Designing a minibinder for a Burkholderia anthina protein

The target is a DKNYY domain-containing protein from Burkholderia anthina, possibly just one domain of it.

Target sequence: MPQPLLQDTRHPDYAIAGGTVIRRADGKPLQVDVPASEFRVLHPMFLRAGDKLFFGRRPVSTKRVHLPTLEFIDDDFTRDRQHAYLVGHVSLVEIDGADPATFRVVEPGTAQDATRRYDARTLRDATAPRD

Starting binder: MTNDEYLEKYFNKLAKKYDKPLVEKAIDNAYDELVEIMPNVDDLEKSAKKFLKLFDKHFAKLLKKQ

Co-folded model of the target and the binder:
Amino acid sequence: MPQPLLQDTRHPDYAIAGGTVIRRADGKPLQVDVPASEFRVLHPMFLRAGDKLFFGRRPVSTKRVHLPTLEFIDDDFTRDRQHAYLVGHVSLVEIDGADPATFRVVEPGTAQDATRRYDARTLRDATAPRD
Amino acid sequence: MTNDEYLEKYFNKLAKKYDKPLVEKAIDNAYDELVEIMPNVDDLEKSAKKFLKLFDKHFAKLLKKQ
């Protein structure tokens, strides 16, 4: 599925004014060195700006994702060519052992691949420290 | 472990101990303030550290209101 341009959406945190991405909270320009035409909305909480990725209003690492193929499936899950991910509180959390080629959402909060079923609530609980 | 992985684990720990909507509200409040004060969005380490400090401040405020 093609990713919509920021200018074609109503993003909660950002808008475009005069070809520049601005922050809705104060109207100030977002200080990035990519043009507004390279901003893609992946999810209400994720924005791609060229080779940069924002979660909410802050930049996050792209070292663990294949950004060119990264796609959002629904509120809980994403995938790229290499991995499937849970959408966490502030980051993408790799789902250990998931097969991205067969990974799909079967109902809200539940995904599966060719071998296993994944529950978003259970995955979030498993990523928390036990202490 | 990256700063983002640390933050995710930290928030999951708090969400088990406290009311999840309270943790989420503090995250939202920290994002609102981070946008106002963070002039350089390309500095991942500073962004994550500042966000954590803002979260702790807002979470403490919300806990006092309970």

All structures and binding outcomes here are computed predictions, and none has been measured in an experiment.

1. Do the replacements D4S and D42R leave binding unchanged from the parent sequence, the best binder so far? No, predicted binding goes down. Binder D4 forms a salt bridge with target R58 and a hydrogen bond to the backbone of target S61, while D42 has no lasting contact. The mutant cannot be placed reliably on the target. Losing an acid beside an arginine is a plausible cause, but either replacement could be responsible.

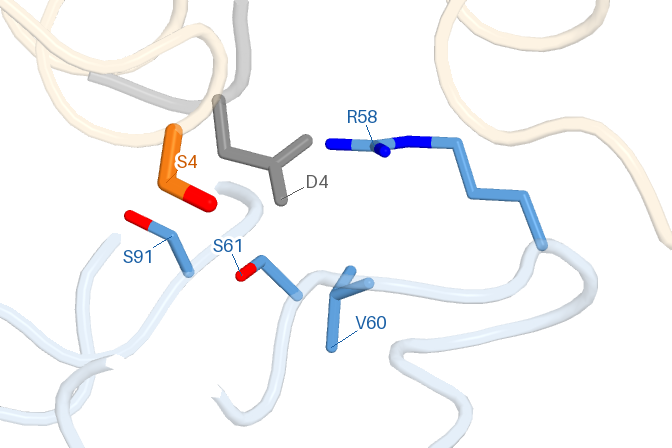
D4S is laid onto the parent's pose near target R58, V60 and S61, with the old side chain gray, the new one orange and target residues blue. Throughout, dashed lines are the polar contacts of just the one model drawn; the discussion ignores those that don't recur across predictions.

2. Relative to the parent sequence, would D4Q be expected to raise or lower binding? Lower it, most likely, and again the pose is uncertain. Glutamine can form hydrogen bonds, but it is longer than aspartate and has no charge to pair with target R58. This suggests that polarity alone is not enough at binder position 4.

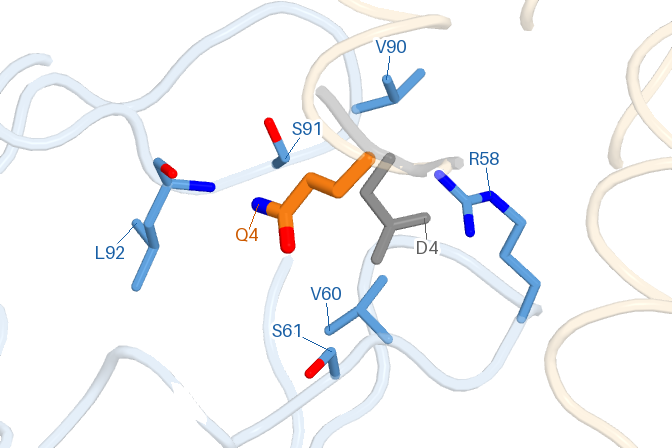
D4Q is laid onto the parent's pose near target R58, V60 and S61.

3. Do F11P and Y31P leave the binder binding better or worse than the parent sequence? Worse, by prediction, with no dependable pose. Binder F11 rests against target H89 and V90, and binder Y31 lies along target G56, R57 and R58. The prolines remove both aromatic rings and probably disrupt the first and second helices too.

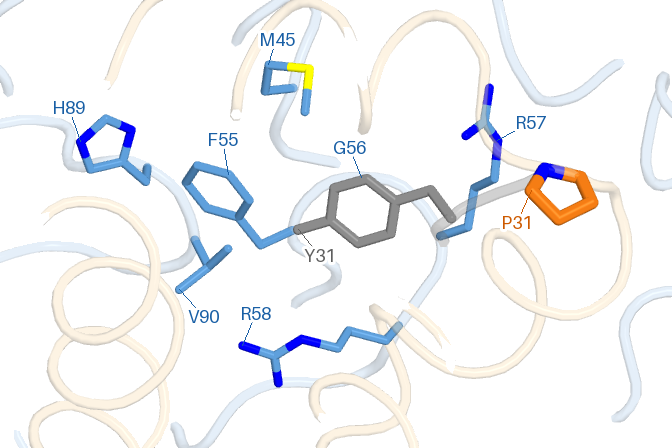
Y31P is laid onto the parent's pose near target G56, R57 and R58.

4. Does D42P leave binding unchanged? No, predicted binding goes up a great deal. This binder loop position goes from no steady contact to merely brushing target V32, but the whole pose shifts. Binder D4 trades its salt bridge with target R58 for one with R64, which binder E5 gives up, and binder N12 meets target R124. Proline may stiffen the loop in a shape that suits the new pose. This mutant becomes the parent sequence.

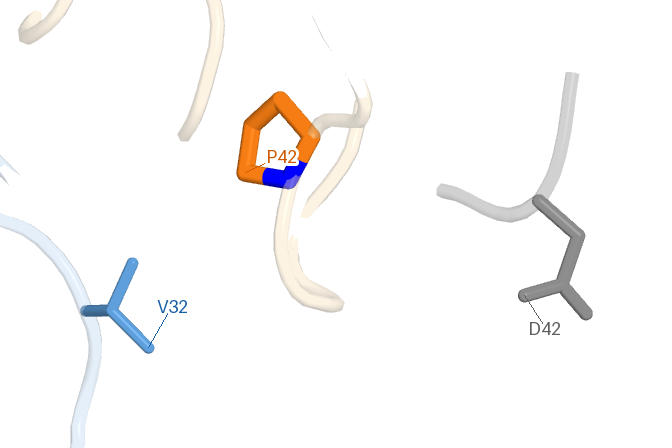
D42P is shown by target V32, with the old binder laid onto the new pose.

5. Would L7M with K49P be expected to raise or lower binding? Raise it, most likely. Binder M7 leans on target V90 just as leucine does, and position 49, in the third helix, stays clear of the target. Binder D4 gains a hydrogen bond to target S61, while binder D28 and Y31 lose touch with target Q31. These changes do not clearly explain the gain, and neither replacement can be credited alone. Both are carried forward.

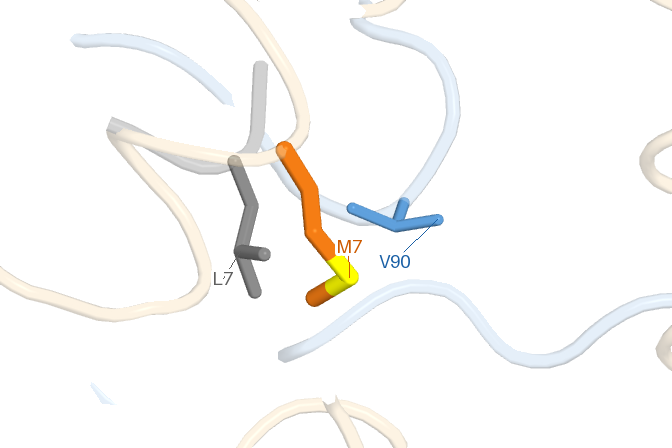
L7M is shown beside target V90.

6. With V41I, does the binder hold the target better or worse than the parent sequence does? Neither; predicted binding looks about equal. In the binder's loop, V41 touches target L30, F54 and P59 and shares a backbone hydrogen bond with target Q31. Isoleucine keeps F54 and exchanges the rest for target V32 and K52. One branched hydrophobic residue seems to serve as well as the other, and the parent sequence keeps valine.

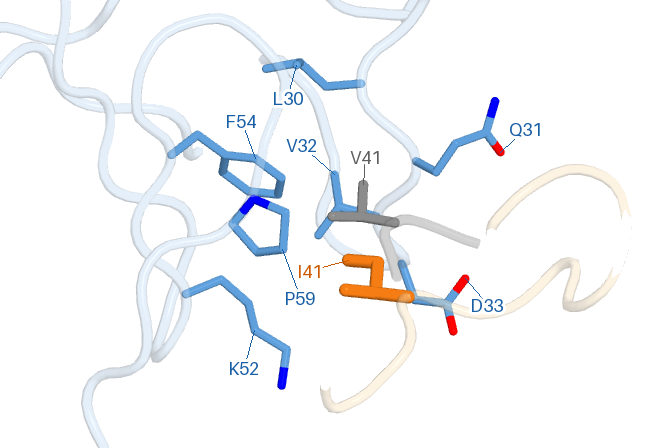
V41I is shown among target L30, Q31, V32, K52, F54 and P59.

7. Do M7Y and F11H leave binding unchanged? No, predicted binding goes down sharply, and the mutant finds no reliable placement. Binder M7 and F11, a helical turn apart, cover target V90 and H89. Tyrosine is bulkier than methionine and histidine more polar than phenylalanine, so either could spoil this hydrophobic patch.

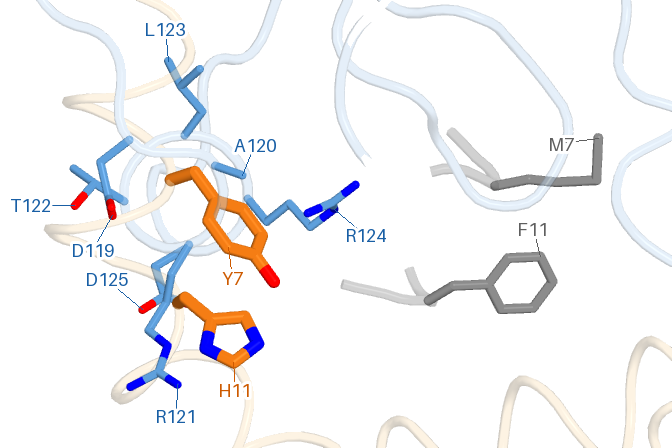
M7Y and F11H are laid onto the parent's pose, with target D119 through D125 drawn.

8. Relative to the parent sequence, would N40D and K46D be expected to raise or lower binding? Raise it, most likely. Binder K46 only grazes target K63, a like charge, whereas D46 forms a salt bridge with it. Position 40 loses its faint contact with target Q31. The charge reversal at the start of the third helix is the likelier explanation, though it is not tested alone. The parent sequence takes on both replacements.

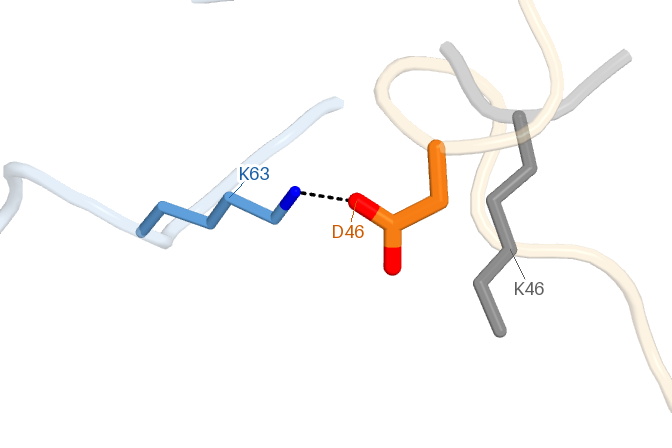
K46D is shown beside target K63.

9. Is binding better or worse with N12Q and D32E? Worse, as modelled. Binder N12 lightly touches target H89, R124 and T127, whereas Q12 hydrogen-bonds to H89 and reaches A128. Binder E32 keeps the salt bridge to target R57. However, binder E8 and I27 lose contacts with target H89, and binder Y31 leaves target R58. The longer side chains may be nudging their neighbors out of place.

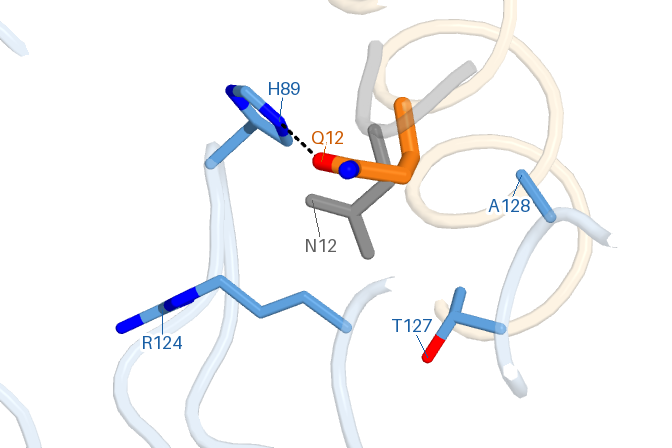
N12Q is shown with target H89, R124, T127 and A128.

10. Do E8D and E36K leave binding unchanged? No, predicted binding falls steeply. Binder E8 reaches into a target loop, hydrogen-bonding to the backbone of H89, V90 and S91 and to the side chains of H89 and S91. The shorter aspartate keeps most of this but loses the H89 side chain and the contact with target V93. Meanwhile, binder position 36, previously out of contact, puts a lysine near target K28. Shorter reach and charge repulsion could both contribute.

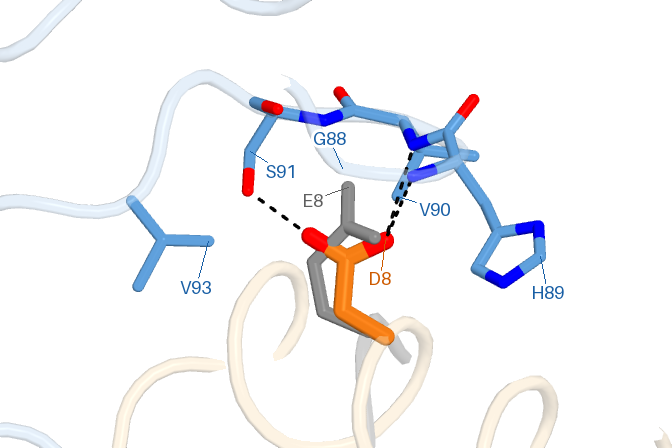
E8D is shown with target G88, H89, V90, S91 and V93.

11. Would E24Q with Y31P be expected to raise or lower binding? Lower it, most likely by a wide margin. Binder Q24 gives up the salt bridge to target R58 and only skims F55 and H89. Binder P31 loses the tyrosine's contacts with target R58 and P59 and probably distorts the second helix. The pose shifts, and binder D4 swings from target R64 back to R58.

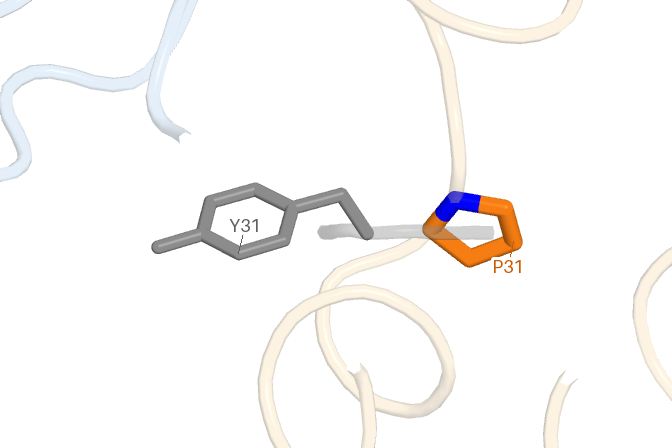
Y31P is shown with the old binder laid onto the new pose and no target residue close enough to draw.

12. Do E24L and D46W leave the binder better or worse off than the parent sequence? Worse, according to the prediction. Binder E24 pairs with target R58, and binder D46 with target K63. Leucine and tryptophan make only glancing contact with those residues, so hydrophobic bulk appears to be a poor substitute for the salt bridges.

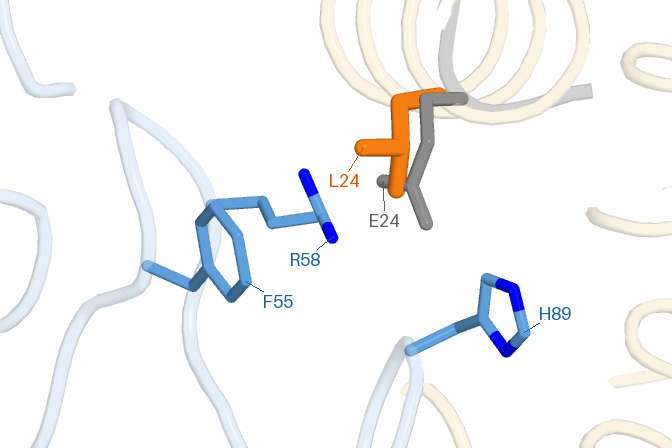
E24L is shown near target F55, R58 and H89.

13. Do D4M and E8L leave binding unchanged? No, predicted binding drops a long way. Position 4 of the binder loses its hydrogen bond to target S61 and its salt bridge to R64, and position 8 loses its hydrogen bonds to the H89–S91 loop. In a shifted pose, M4 touches target V93 and L8 touches target L86, V93 and R124. These nonpolar contacts apparently cannot replace the polar anchors.

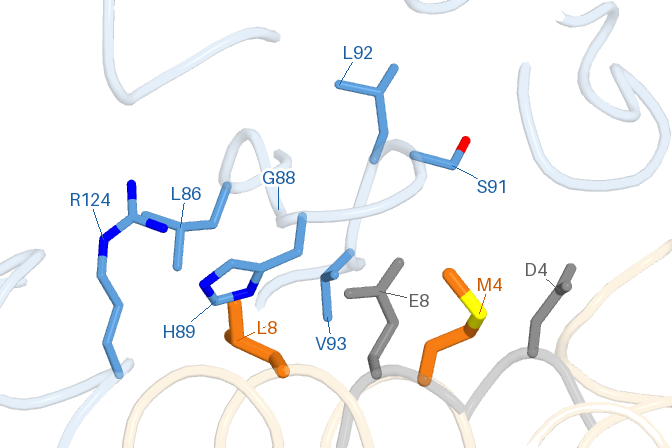
E8L and D4M are shown with target L86, H89, S91, V93 and R124.

14. Relative to the parent sequence, would D43N and E45G be expected to raise or lower binding? Lower it, most likely. In the binder's loop, D43 pairs with target K63, and E45 with both K63 and R64. Asparagine stays only loosely near target S61 and K63, glycine makes no steady contact, and binder T2 and D4 also lose target R64. This basic patch seems to need acidic partners.

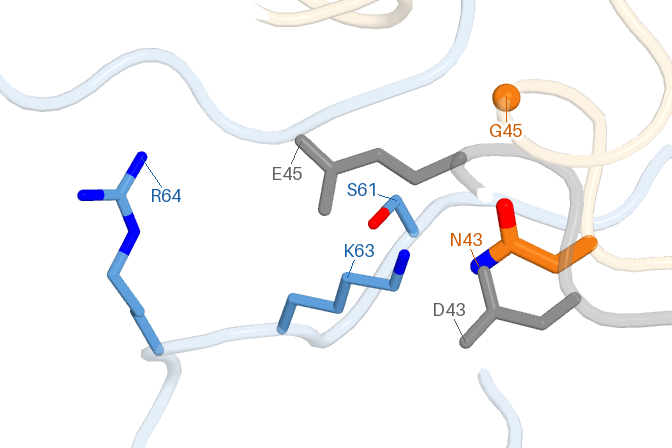
E45G and D43N are shown by target S61, K63 and R64.

15. Is binding better or worse with D4I and E45R? Much worse, by prediction. Binder I4 sits against target V90 in place of the bonds to target S61 and R64. Binder R45 turns an attraction to target K63 into a likely repulsion, and neighboring D43 loses its bridge to K63 as well. The mutant strips acids from the same patch as the previous one and adds a positive charge, which may explain the larger drop.

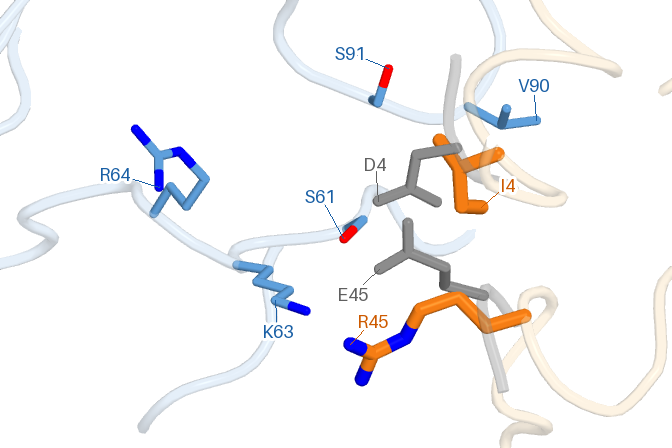
D4I and E45R are shown with target S61, K63, R64, V90 and S91.

16. Do D32H and L44T leave binding unchanged? No, predicted binding goes down markedly. Binder H32 still touches target R57 but forms no salt bridge. Binder L44 nestles against target P59 and V90, which the smaller, more polar threonine scarcely reaches. The bridges from binder D28 to target R58 and from binder E45 to target K63 also disappear, suggesting a wider loosening that cannot be assigned to one replacement.

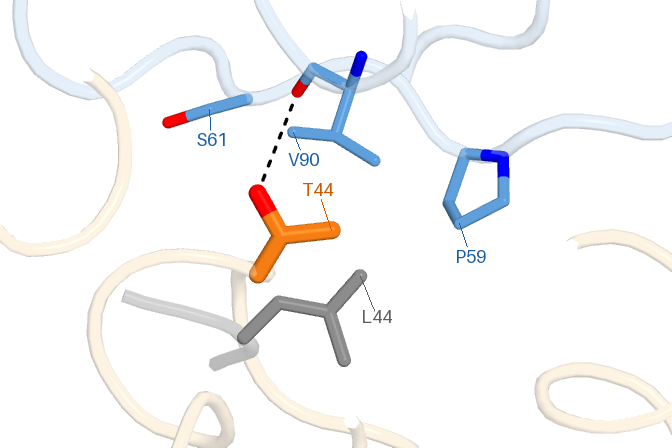
L44T is shown near target P59, S61 and V90.

17. Would D43W be expected to raise or lower binding? Lower it, most likely. The binder's tryptophan spreads over target S61, T62 and K63 but cannot form aspartate's salt bridge with K63, and the more distant bridge from binder E24 to target R58 is lost too. Charge appears to matter more than contact area here.

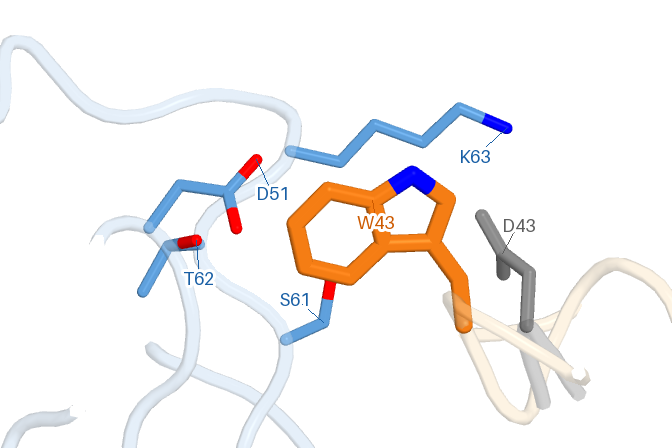
D43W is shown with target S61, T62 and K63.

18. Does E24K leave the binder binding better or worse than the parent sequence? Worse, as computed. The salt bridge to target R58 gives way to a marginal contact, and target H89 hydrogen-bonds to binder N12 instead of E8. Together with the glutamine and leucine mutants, this points to a preference for an acid at binder position 24.

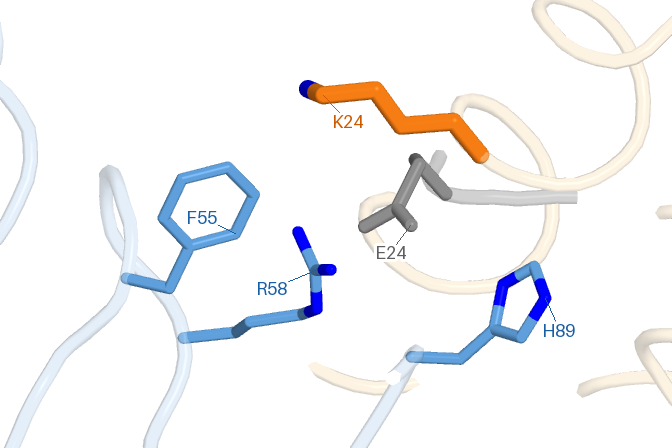
E24K is shown near target F55, R58 and H89.

The best design overall is mutant 8, which carries L7M, N40D, D42P, K46D and K49P. It is predicted to bind far better than the starting binder, with a confidently modelled interface.

Final binder: MTNDEYMEKYFNKLAKKYDKPLVEKAIDNAYDELVEIMPDVPDLEDSAPKFLKLFDKHFAKLLKKQ

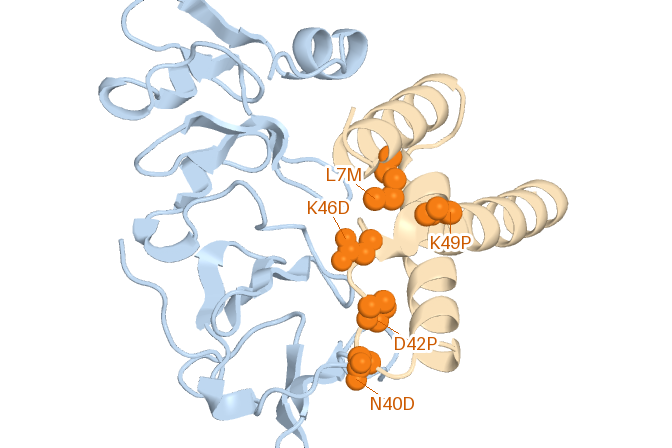
The final complex shows the target in pale blue, the binder in pale orange and the side chains that differ from the start as orange spheres.

Against this target, the predictions favor acidic side chains facing its basic residues. Binder E24 and D28 pair with target R58, D32 with R57, D43, E45 and D46 with K63, and D4 and E45 with R64. They also favor a glutamate at binder position 8, long enough to hydrogen-bond throughout the target's H89–S91 loop.

Between these charges, the predictions favor hydrophobic or aromatic residues: binder M7, F11, I27, Y31 and L44 cover target H89, V90, P59 and the side of R58. Position 41 accepts valine or isoleucine, and proline at loop position 42 gives the largest predicted gain despite hardly meeting the target.

The predictions disfavor replacing the interface acids with neutral, bulky or positive residues, placing positive charge near target K28, R58 or K63, making the hydrophobic contacts more polar, and putting proline at the helical contact positions 11 and 31. Many of these lessons come from paired replacements, so the clearest evidence is at positions 4, 24, 41, 42 and 43, each of which is also changed alone.